The target is a BLUF domain-containing protein from Mesorhizobium, with this sequence: MPLRIVYVSTLEQHVTEAELAALVDKAAAFNTSHGITGILAVEDRRVCQILEGPDATVDALFASIKRDDRHAGIVELVRHGIDATTFDDWGMVRRGMLDIVVAAYAA

The starting design is an 86-residue helical minibinder: MKNEELRKKLKKVLFKIKERGFSDVDIKFDLIVIFGRLMNVLNTDHSEEEKKEILDAAEDELEKLMKKYNVEELKELKEILKEIRN

The two are predicted to dock like this:
Amino acid sequence: MPLRIVYVSTLEQHVTEAELAALVDKAAAFNTSHGITGILAVEDRRVCQILEGPDATVDALFASIKRDDRHAGIVELVRHGIDATTFDDWGMVRRGMLDIVVAAYAA
Amino acid sequence: MKNEELRKKLKKVLFKIKERGFSDVDIKFDLIVIFGRLMNVLNTDHSEEEKKEILDAAEDELEKLMKKYNVEELKELKEILKEIRN
Repeated sequence: MPLRIVYVSTLEQHVTEAELAALVDKAAAFNTSHGITGILAVEDRRVCQILEGPDATVDALFASIKRDDRHAGIVELVRHGIDATTFDDWGMVRRGMLDIVVAAYAA
Repeated sequence: MKNEELRKKLKKVLFKIKERGFSDVDIKFDLIVIFGRLMNVLNTDHSEEEKKEILDAAEDELEKLMKKYNVEELKELKEILKEIRN
């Protein structure tokens, strides 16, 4: 059964746009090869990420994310099993954070 | 049934916050965190001690915002928080 995790955090001030782009490229490659889909929404330095995929894989990825020192203040908003994933791929978007959070809580 | 009604109230407040269209990302983020803590209490089993800790943190964060902002949505969140403690 796939797992969905949604969290928010804040990028550290030293993280540049170039570093963020590199992080996104690496994350996209990793997520694609491991069956992880979702969205990384970035607004200013605030992050909201939706991760969906195989239970153990998503859980392990989130544990690695929590150890990452390029952001802080992680708050888990959602964790539950889902019947089917809702995204075709994984990617970054520059969208209003409230739009993403509202969508994440939609029934 | 009580939790389902409270989740619906929270979602309505989140929608009102979205429609208000705050330009400041920091207040939006702080509201999302508070909302997430309240939804977590409603969606996940917690010991009474854990529930109290989560609600106390949310209330502290909400009160800080209420000192800076006089908006109806914050008052609505505080009322819902009181109902969750009940």

The site spans a target helix, carrying Met97, Leu98, Val101, Val102 and Tyr105, and neighbouring strands, carrying Val8, Val75 and Leu77. Alongside this largely nonpolar surface lie the target's charged Glu43, Asp44, Arg46 and Asp99. The binder meets the site with its first two helices.

All structures and binding changes here are computational predictions, not experimental observations. Every swap is in the binder, and each candidate is built on the running best and compared with it.

What happens on swapping lysine 18 to glycine, phenylalanine 35 to leucine and arginine 37 to methionine? The candidate is predicted to bind much more weakly, and cannot be placed reliably on the target. Glycine gives up the side chain that rests on target Val102 and forms a salt bridge with Asp99. It may also loosen the first helix, though the other swaps could contribute.

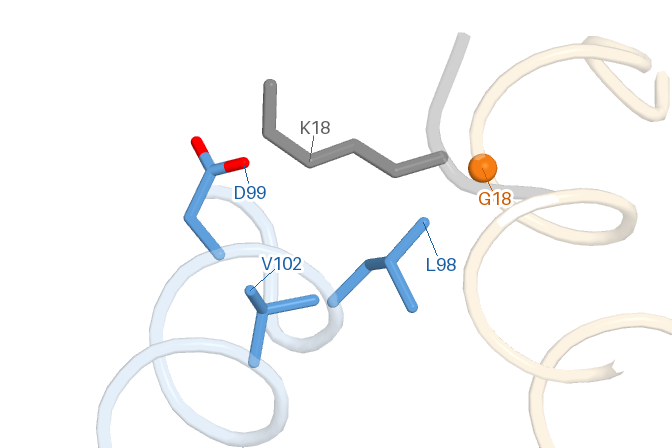
Lysine 18 to glycine beside target Leu98, Asp99 and Val102, with the old side chain gray, the new one orange and target residues blue. The close-ups each come from a single predicted structure, whose polar contacts are dashed; the description keeps to bonds found in a majority of the models.

How about lysine 18 to arginine with phenylalanine 29 to histidine? Predicted binding is about the same, so the starting design stays. Arg18 keeps the salt bridge and adds target Leu98, while binder Phe15 reaches target Val102. In the second helix, His29 retains target Arg46 but loses Val8, Ser9 and Met97. The gains and losses may cancel.

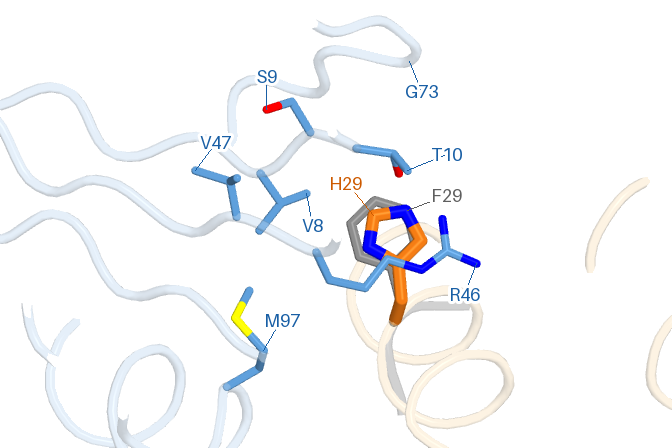
Phenylalanine 29 to histidine near target Val8, Ser9, Arg46 and Met97.

What comes of aspartate 26 to histidine, lysine 28 to arginine and phenylalanine 29 to glutamate? These swaps are predicted to weaken binding, and leave the bound position uncertain. Removing Asp26 takes away a salt-bridge partner of target Arg46, while Glu29 puts a charge where a ring lay against target Val8 and Met97. Either could be costly.

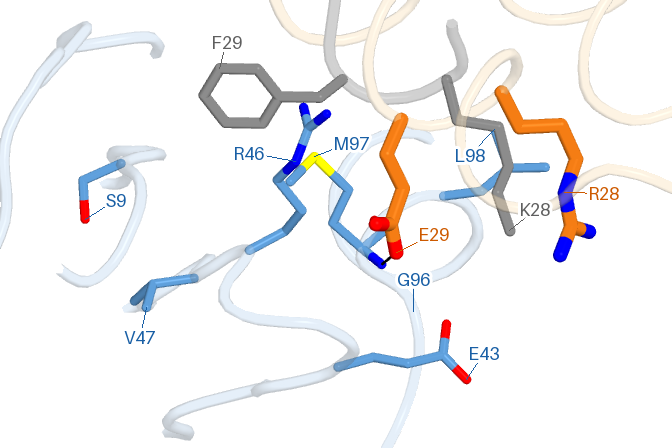
Phenylalanine 29 to glutamate and lysine 28 to arginine near target Glu43, Arg46, Met97 and Leu98.

How does the binder take phenylalanine 29 to tryptophan, isoleucine 32 to leucine and methionine 39 to isoleucine? It underperforms badly in silico, with no dependable model of the complex. The original Ile32 nestles among target Val8, Leu77, Met97, Leu98 and Val101, and Met39 meets target Tyr105. All three replacements are hydrophobic, which suggests that shape matters as well.

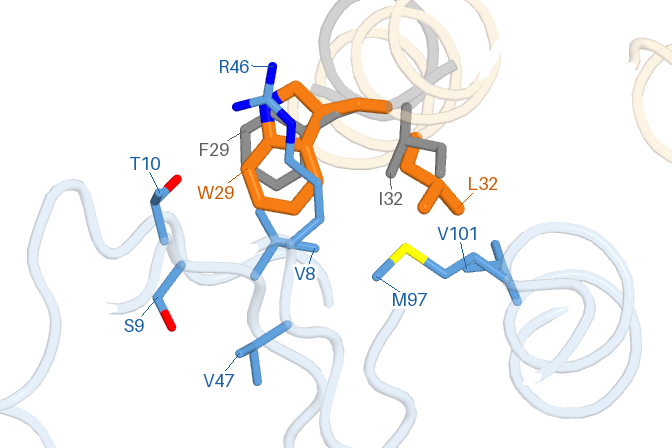
Phenylalanine 29 to tryptophan and isoleucine 32 to leucine near target Val8, Arg46, Met97 and Val101.

What about aspartate 26 to lysine, phenylalanine 35 to histidine and asparagine 40 to glycine? This is expected to be a much weaker binder, and its placement is unresolved. Plausibly, Lys26 repels target Arg46, His35 offers target Tyr105 a less greasy partner, and Gly40 destabilizes the second helix.

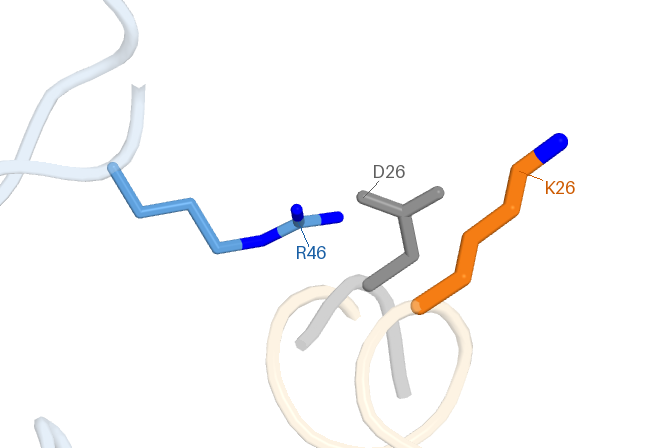
Aspartate 26 to lysine beside target Arg46.

Where do lysine 18 to arginine, valine 25 to isoleucine and phenylalanine 35 to leucine lead? The candidate is predicted to bind more tightly and becomes the running best. Arg18 again adds target Leu98 while pairing with Asp99. Ile25 still lies against target Glu43, Asp44 and Arg46, and Leu35 against target Tyr105.

Elsewhere, binder Lys11 gains a hydrogen bond to the backbone of target Tyr105, and Phe15 meets target Val102. Binder Lys28 loses its salt bridge to target Glu43, and Ile32 slips off target Leu77 and Met97. A better-seated first helix may outweigh those losses, but no single swap can take the credit.

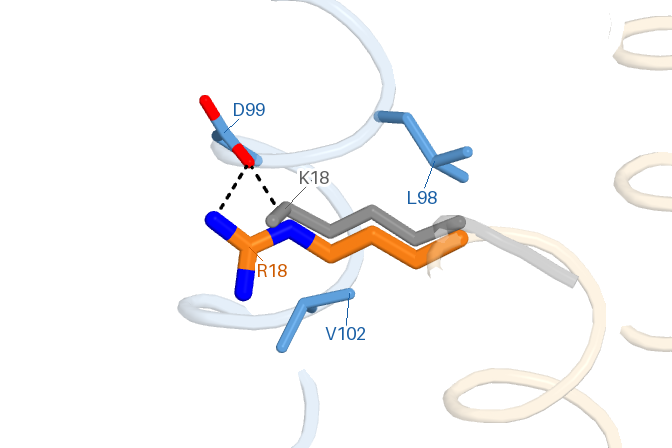
Lysine 18 to arginine beside target Leu98, Asp99 and Val102.

What follows from phenylalanine 22 to isoleucine, isoleucine 25 back to valine and aspartate 26 to lysine? Together they are predicted to diminish binding. Binder position 22, in a loop, has no consistent target contact either way, and Val25 keeps the same neighbours. Lys26 touches target Arg46 but cannot form a salt bridge with it, making the charge reversal a likely cause.

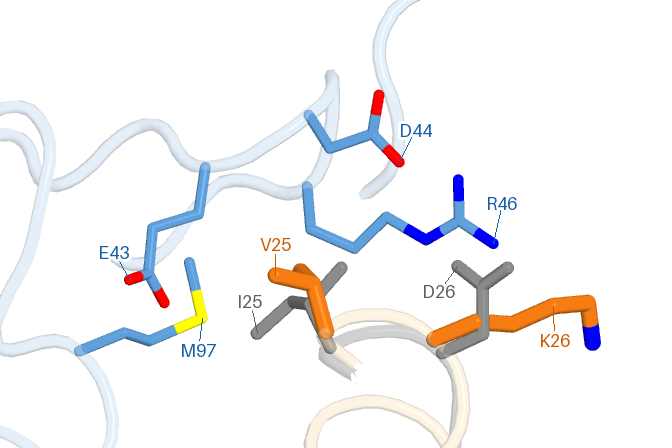
Isoleucine 25 to valine and aspartate 26 to lysine near target Glu43, Asp44 and Arg46.

And isoleucine 17 to phenylalanine with leucine 77 to methionine? This pair outperforms the running best in silico, and both swaps carry forward. Phe17 sits on target Leu98 as isoleucine did, perhaps covering it better with its broad ring. Binder position 77, in the fourth helix, has no lasting target contact, though an indirect effect is possible.

Around them, Phe15 gains target Ala106, Lys28 regains target Glu43, and Ile32 meets target Val8. Binder Lys11 loses its hydrogen bond, while Leu14 and Arg37 ease off target Val101 and Val75, respectively.

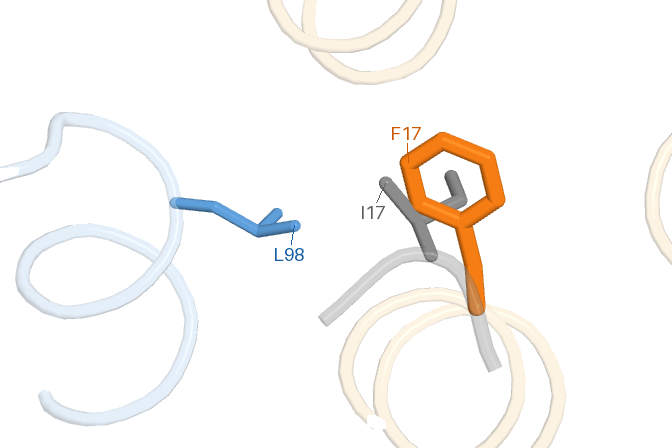
Isoleucine 17 to phenylalanine beside target Leu98.

What is the effect of leucine 14 to valine, phenylalanine 15 to tyrosine and valine 33 to methionine? They are predicted to weaken binding sharply, and no trustworthy arrangement emerges. Valine may be too short to span target Val102 and Tyr105 as Leu14 does, while methionine may be too long for the spot against target Val75.

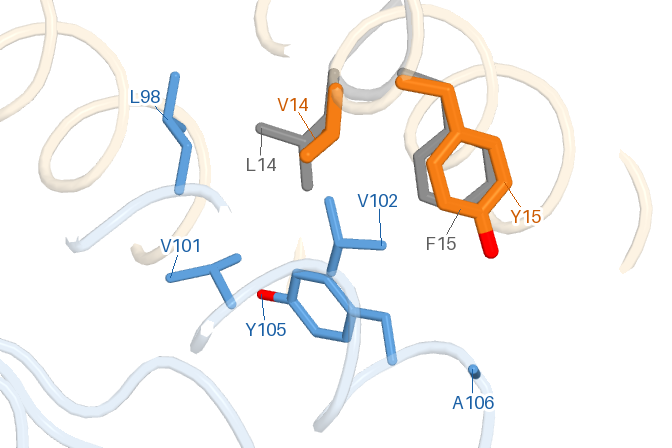
Leucine 14 to valine and phenylalanine 15 to tyrosine near target Val102, Tyr105 and Ala106.

How do leucine 14 to phenylalanine, phenylalanine 17 to tyrosine and arginine 37 to threonine fare? The result is expected to be a far weaker binder, with its contacts uncertain. Binder Arg37 only grazes target Val75, so suspicion falls on the first helix. There, Phe14 could crowd target Val102 and Tyr105, and Tyr17 brings a hydroxyl toward nonpolar target Leu98.

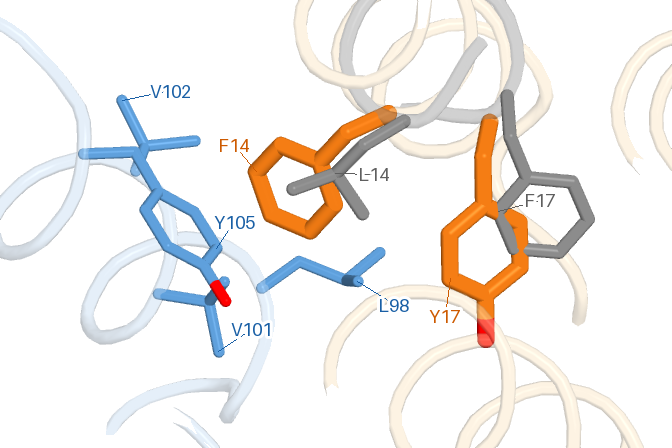
Leucine 14 to phenylalanine and phenylalanine 17 to tyrosine near target Leu98, Val101, Val102 and Tyr105.

What if the swaps are phenylalanine 17 to histidine and glycine 36 to glutamate? The candidate is predicted to bind far more weakly and finds no clear seat. Histidine is a more polar partner for target Leu98. Binder Gly36 brushes target Val75, Glu76, Leu77 and Tyr105, so a glutamate there may lack room and be repelled by Glu76.

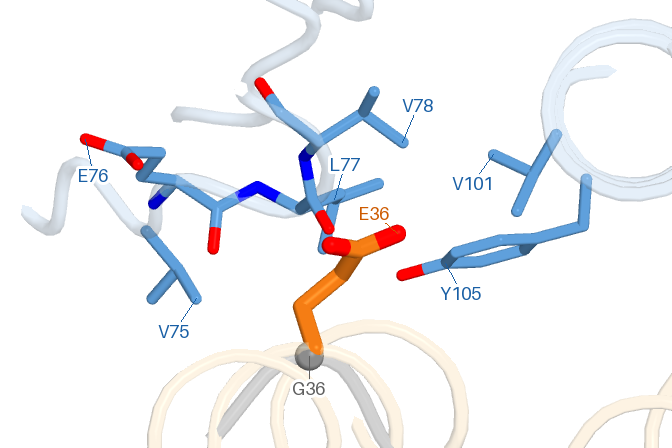
Glycine 36 to glutamate, with the variant overlaid on the earlier design's pose, near target Val75, Glu76, Leu77 and Tyr105.

What do phenylalanine 15 to glutamate, histidine 46 to tyrosine and glutamate 61 to aspartate do? They are predicted to boost binding, giving a new running best. Glu15 only skims target Val102, where the ring lay on Val102 and Ala106. Binder positions 46, in a loop, and 61, in the third helix, make no regular target contact.

However, Lys11 recovers its hydrogen bond to target Tyr105, Leu14 regains target Val101, and Arg18 now also presses against target Asp99. Shedding the ring may let the first helix settle, although that swap is never tested alone.

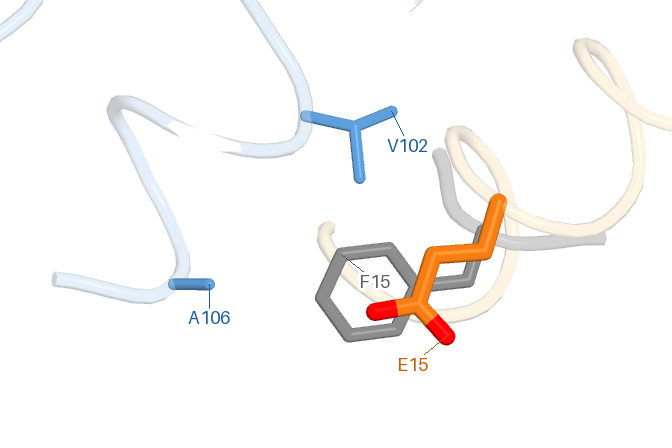
Phenylalanine 15 to glutamate beside target Val102 and Ala106.

How does phenylalanine 17 to tyrosine combine with arginine 37 to tryptophan? The candidate underperforms in silico. Tyr17 still rests on target Leu98, and Trp37 makes fuller contact with target Val75 than arginine did. The contacts do not explain the decline.

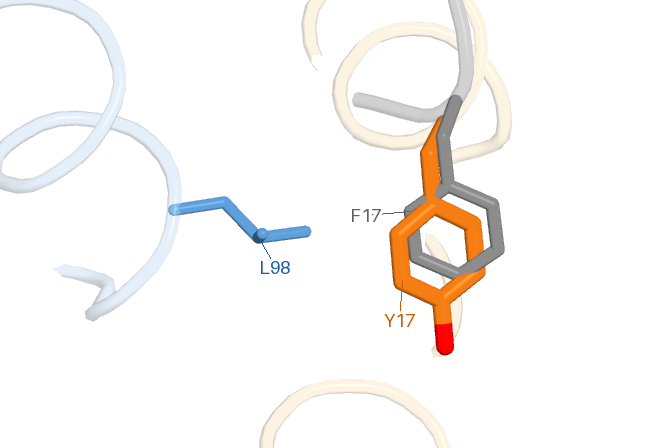
Phenylalanine 17 to tyrosine beside target Leu98.

What about isoleucine 25 to tyrosine and leucine 35 to methionine? These are predicted to diminish binding greatly. Tyr25 keeps target Glu43 but trades Arg46 for Asp44, while Met35 stays on target Tyr105. Binder Leu14 shifts from target Tyr105 to Leu98, and Ile32 loses target Val8. The bulky tyrosine may be nudging both helices out of place.

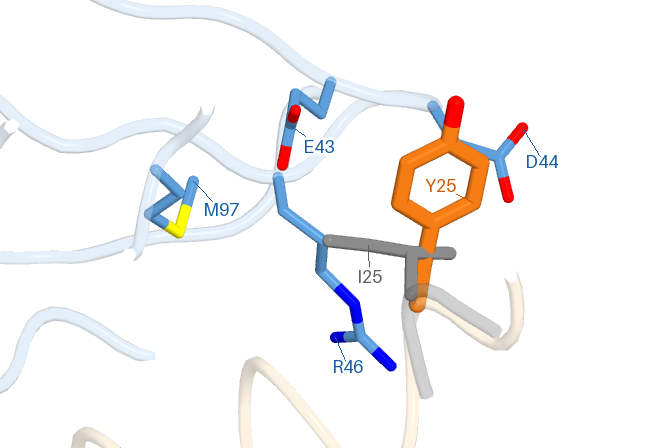
Isoleucine 25 to tyrosine near target Glu43, Asp44, Arg46 and Met97.

What happens with glutamate 15 to glycine, arginine 18 to glutamate and lysine 28 to arginine? The candidate is predicted to bind much more weakly. Arg28 preserves the contacts with target Glu43 and Leu98, and Gly15 loses only a glancing touch, though it may soften the helix. Glu18 looks the likeliest cause: it loses target Val102 and replaces the salt bridge to target Asp99 with two negative charges side by side.

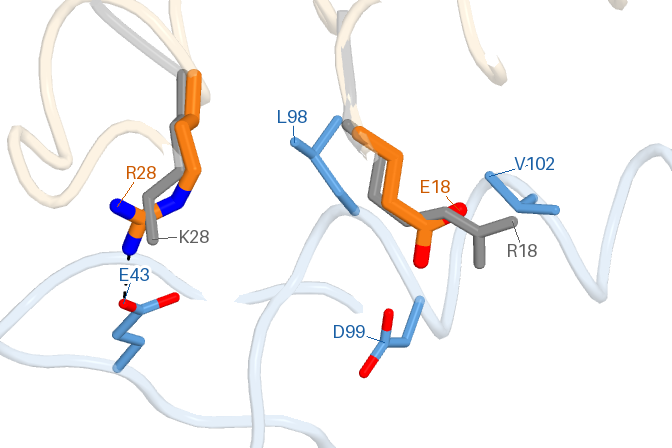
Arginine 18 to glutamate and lysine 28 to arginine near target Glu43, Leu98, Asp99 and Val102.

How do leucine 14 to tyrosine, isoleucine 25 to phenylalanine and isoleucine 32 to methionine turn out? They are predicted to weaken binding severely, leaving no reliable bound structure. Rings may overfill the places of Leu14, against the target helix, and Ile25, against target Glu43 and Arg46. Flexible methionine may also fit between the target's helix and strands less neatly than branched Ile32.

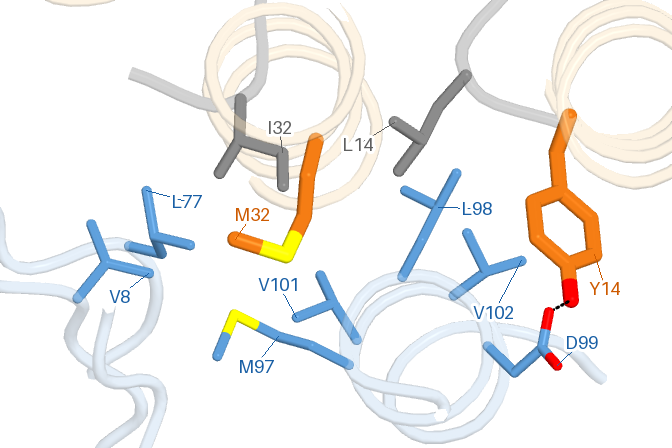
Isoleucine 32 to methionine and leucine 14 to tyrosine near target Val8, Leu77, Met97, Leu98, Val101 and Val102.

The overall best carries Glu15, Phe17, Arg18, Ile25, Leu35, Tyr46, Asp61 and Met77. It is predicted to bind far more tightly than the starting design, and its interface is modelled with confidence.

Its sequence is: MKNEELRKKLKKVLEKFRERGFSDIDIKFDLIVILGRLMNVLNTDYSEEEKKEILDAAEDDLEKLMKKYNVEELKEMKEILKEIRN

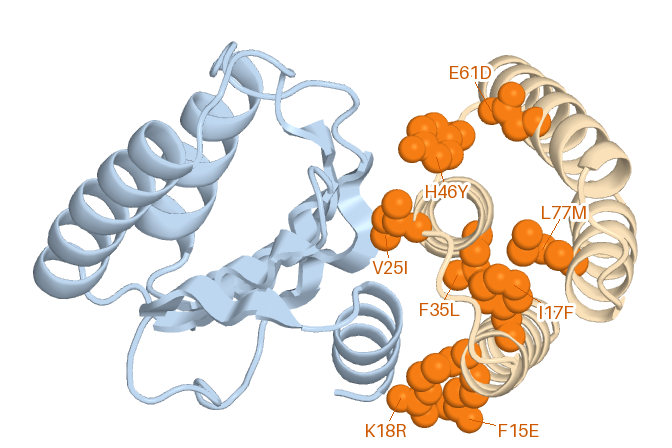
The whole final complex, with the target pale blue, the binder pale orange and side chains that differ from the start as orange spheres.

For this target, the predictions favor a closely fitted hydrophobic face across two helices. On the first, binder Leu14 covers target Val101, Val102 and Tyr105, and Phe17 covers target Leu98. On the second, Phe29 lies on target Val8, Ser9 and Arg46, and Ile32 bridges the target's helix and strands. Aliphatic side chains complete the face: Ile25 against target Glu43 and Arg46, Val33 against target Val75, and Leu35 and Met39 against target Tyr105.

Around that face, they favor complementary charges: Arg18 for target Asp99, Asp26 for target Arg46, and Lys28 for target Glu43. Binder Lys11 and Asn40 add hydrogen bonds to the target backbone at Tyr105 and Glu76, while binder position 15 needs no ring.

Because the swaps come in groups, the cautions are inferences. In the binder, the predictions argue against reversing the charge at 18 or 26, placing rings at 14 or 25, using a more polar ring at 17, reshaping Ile32, or replacing Gly36 with a large acidic residue.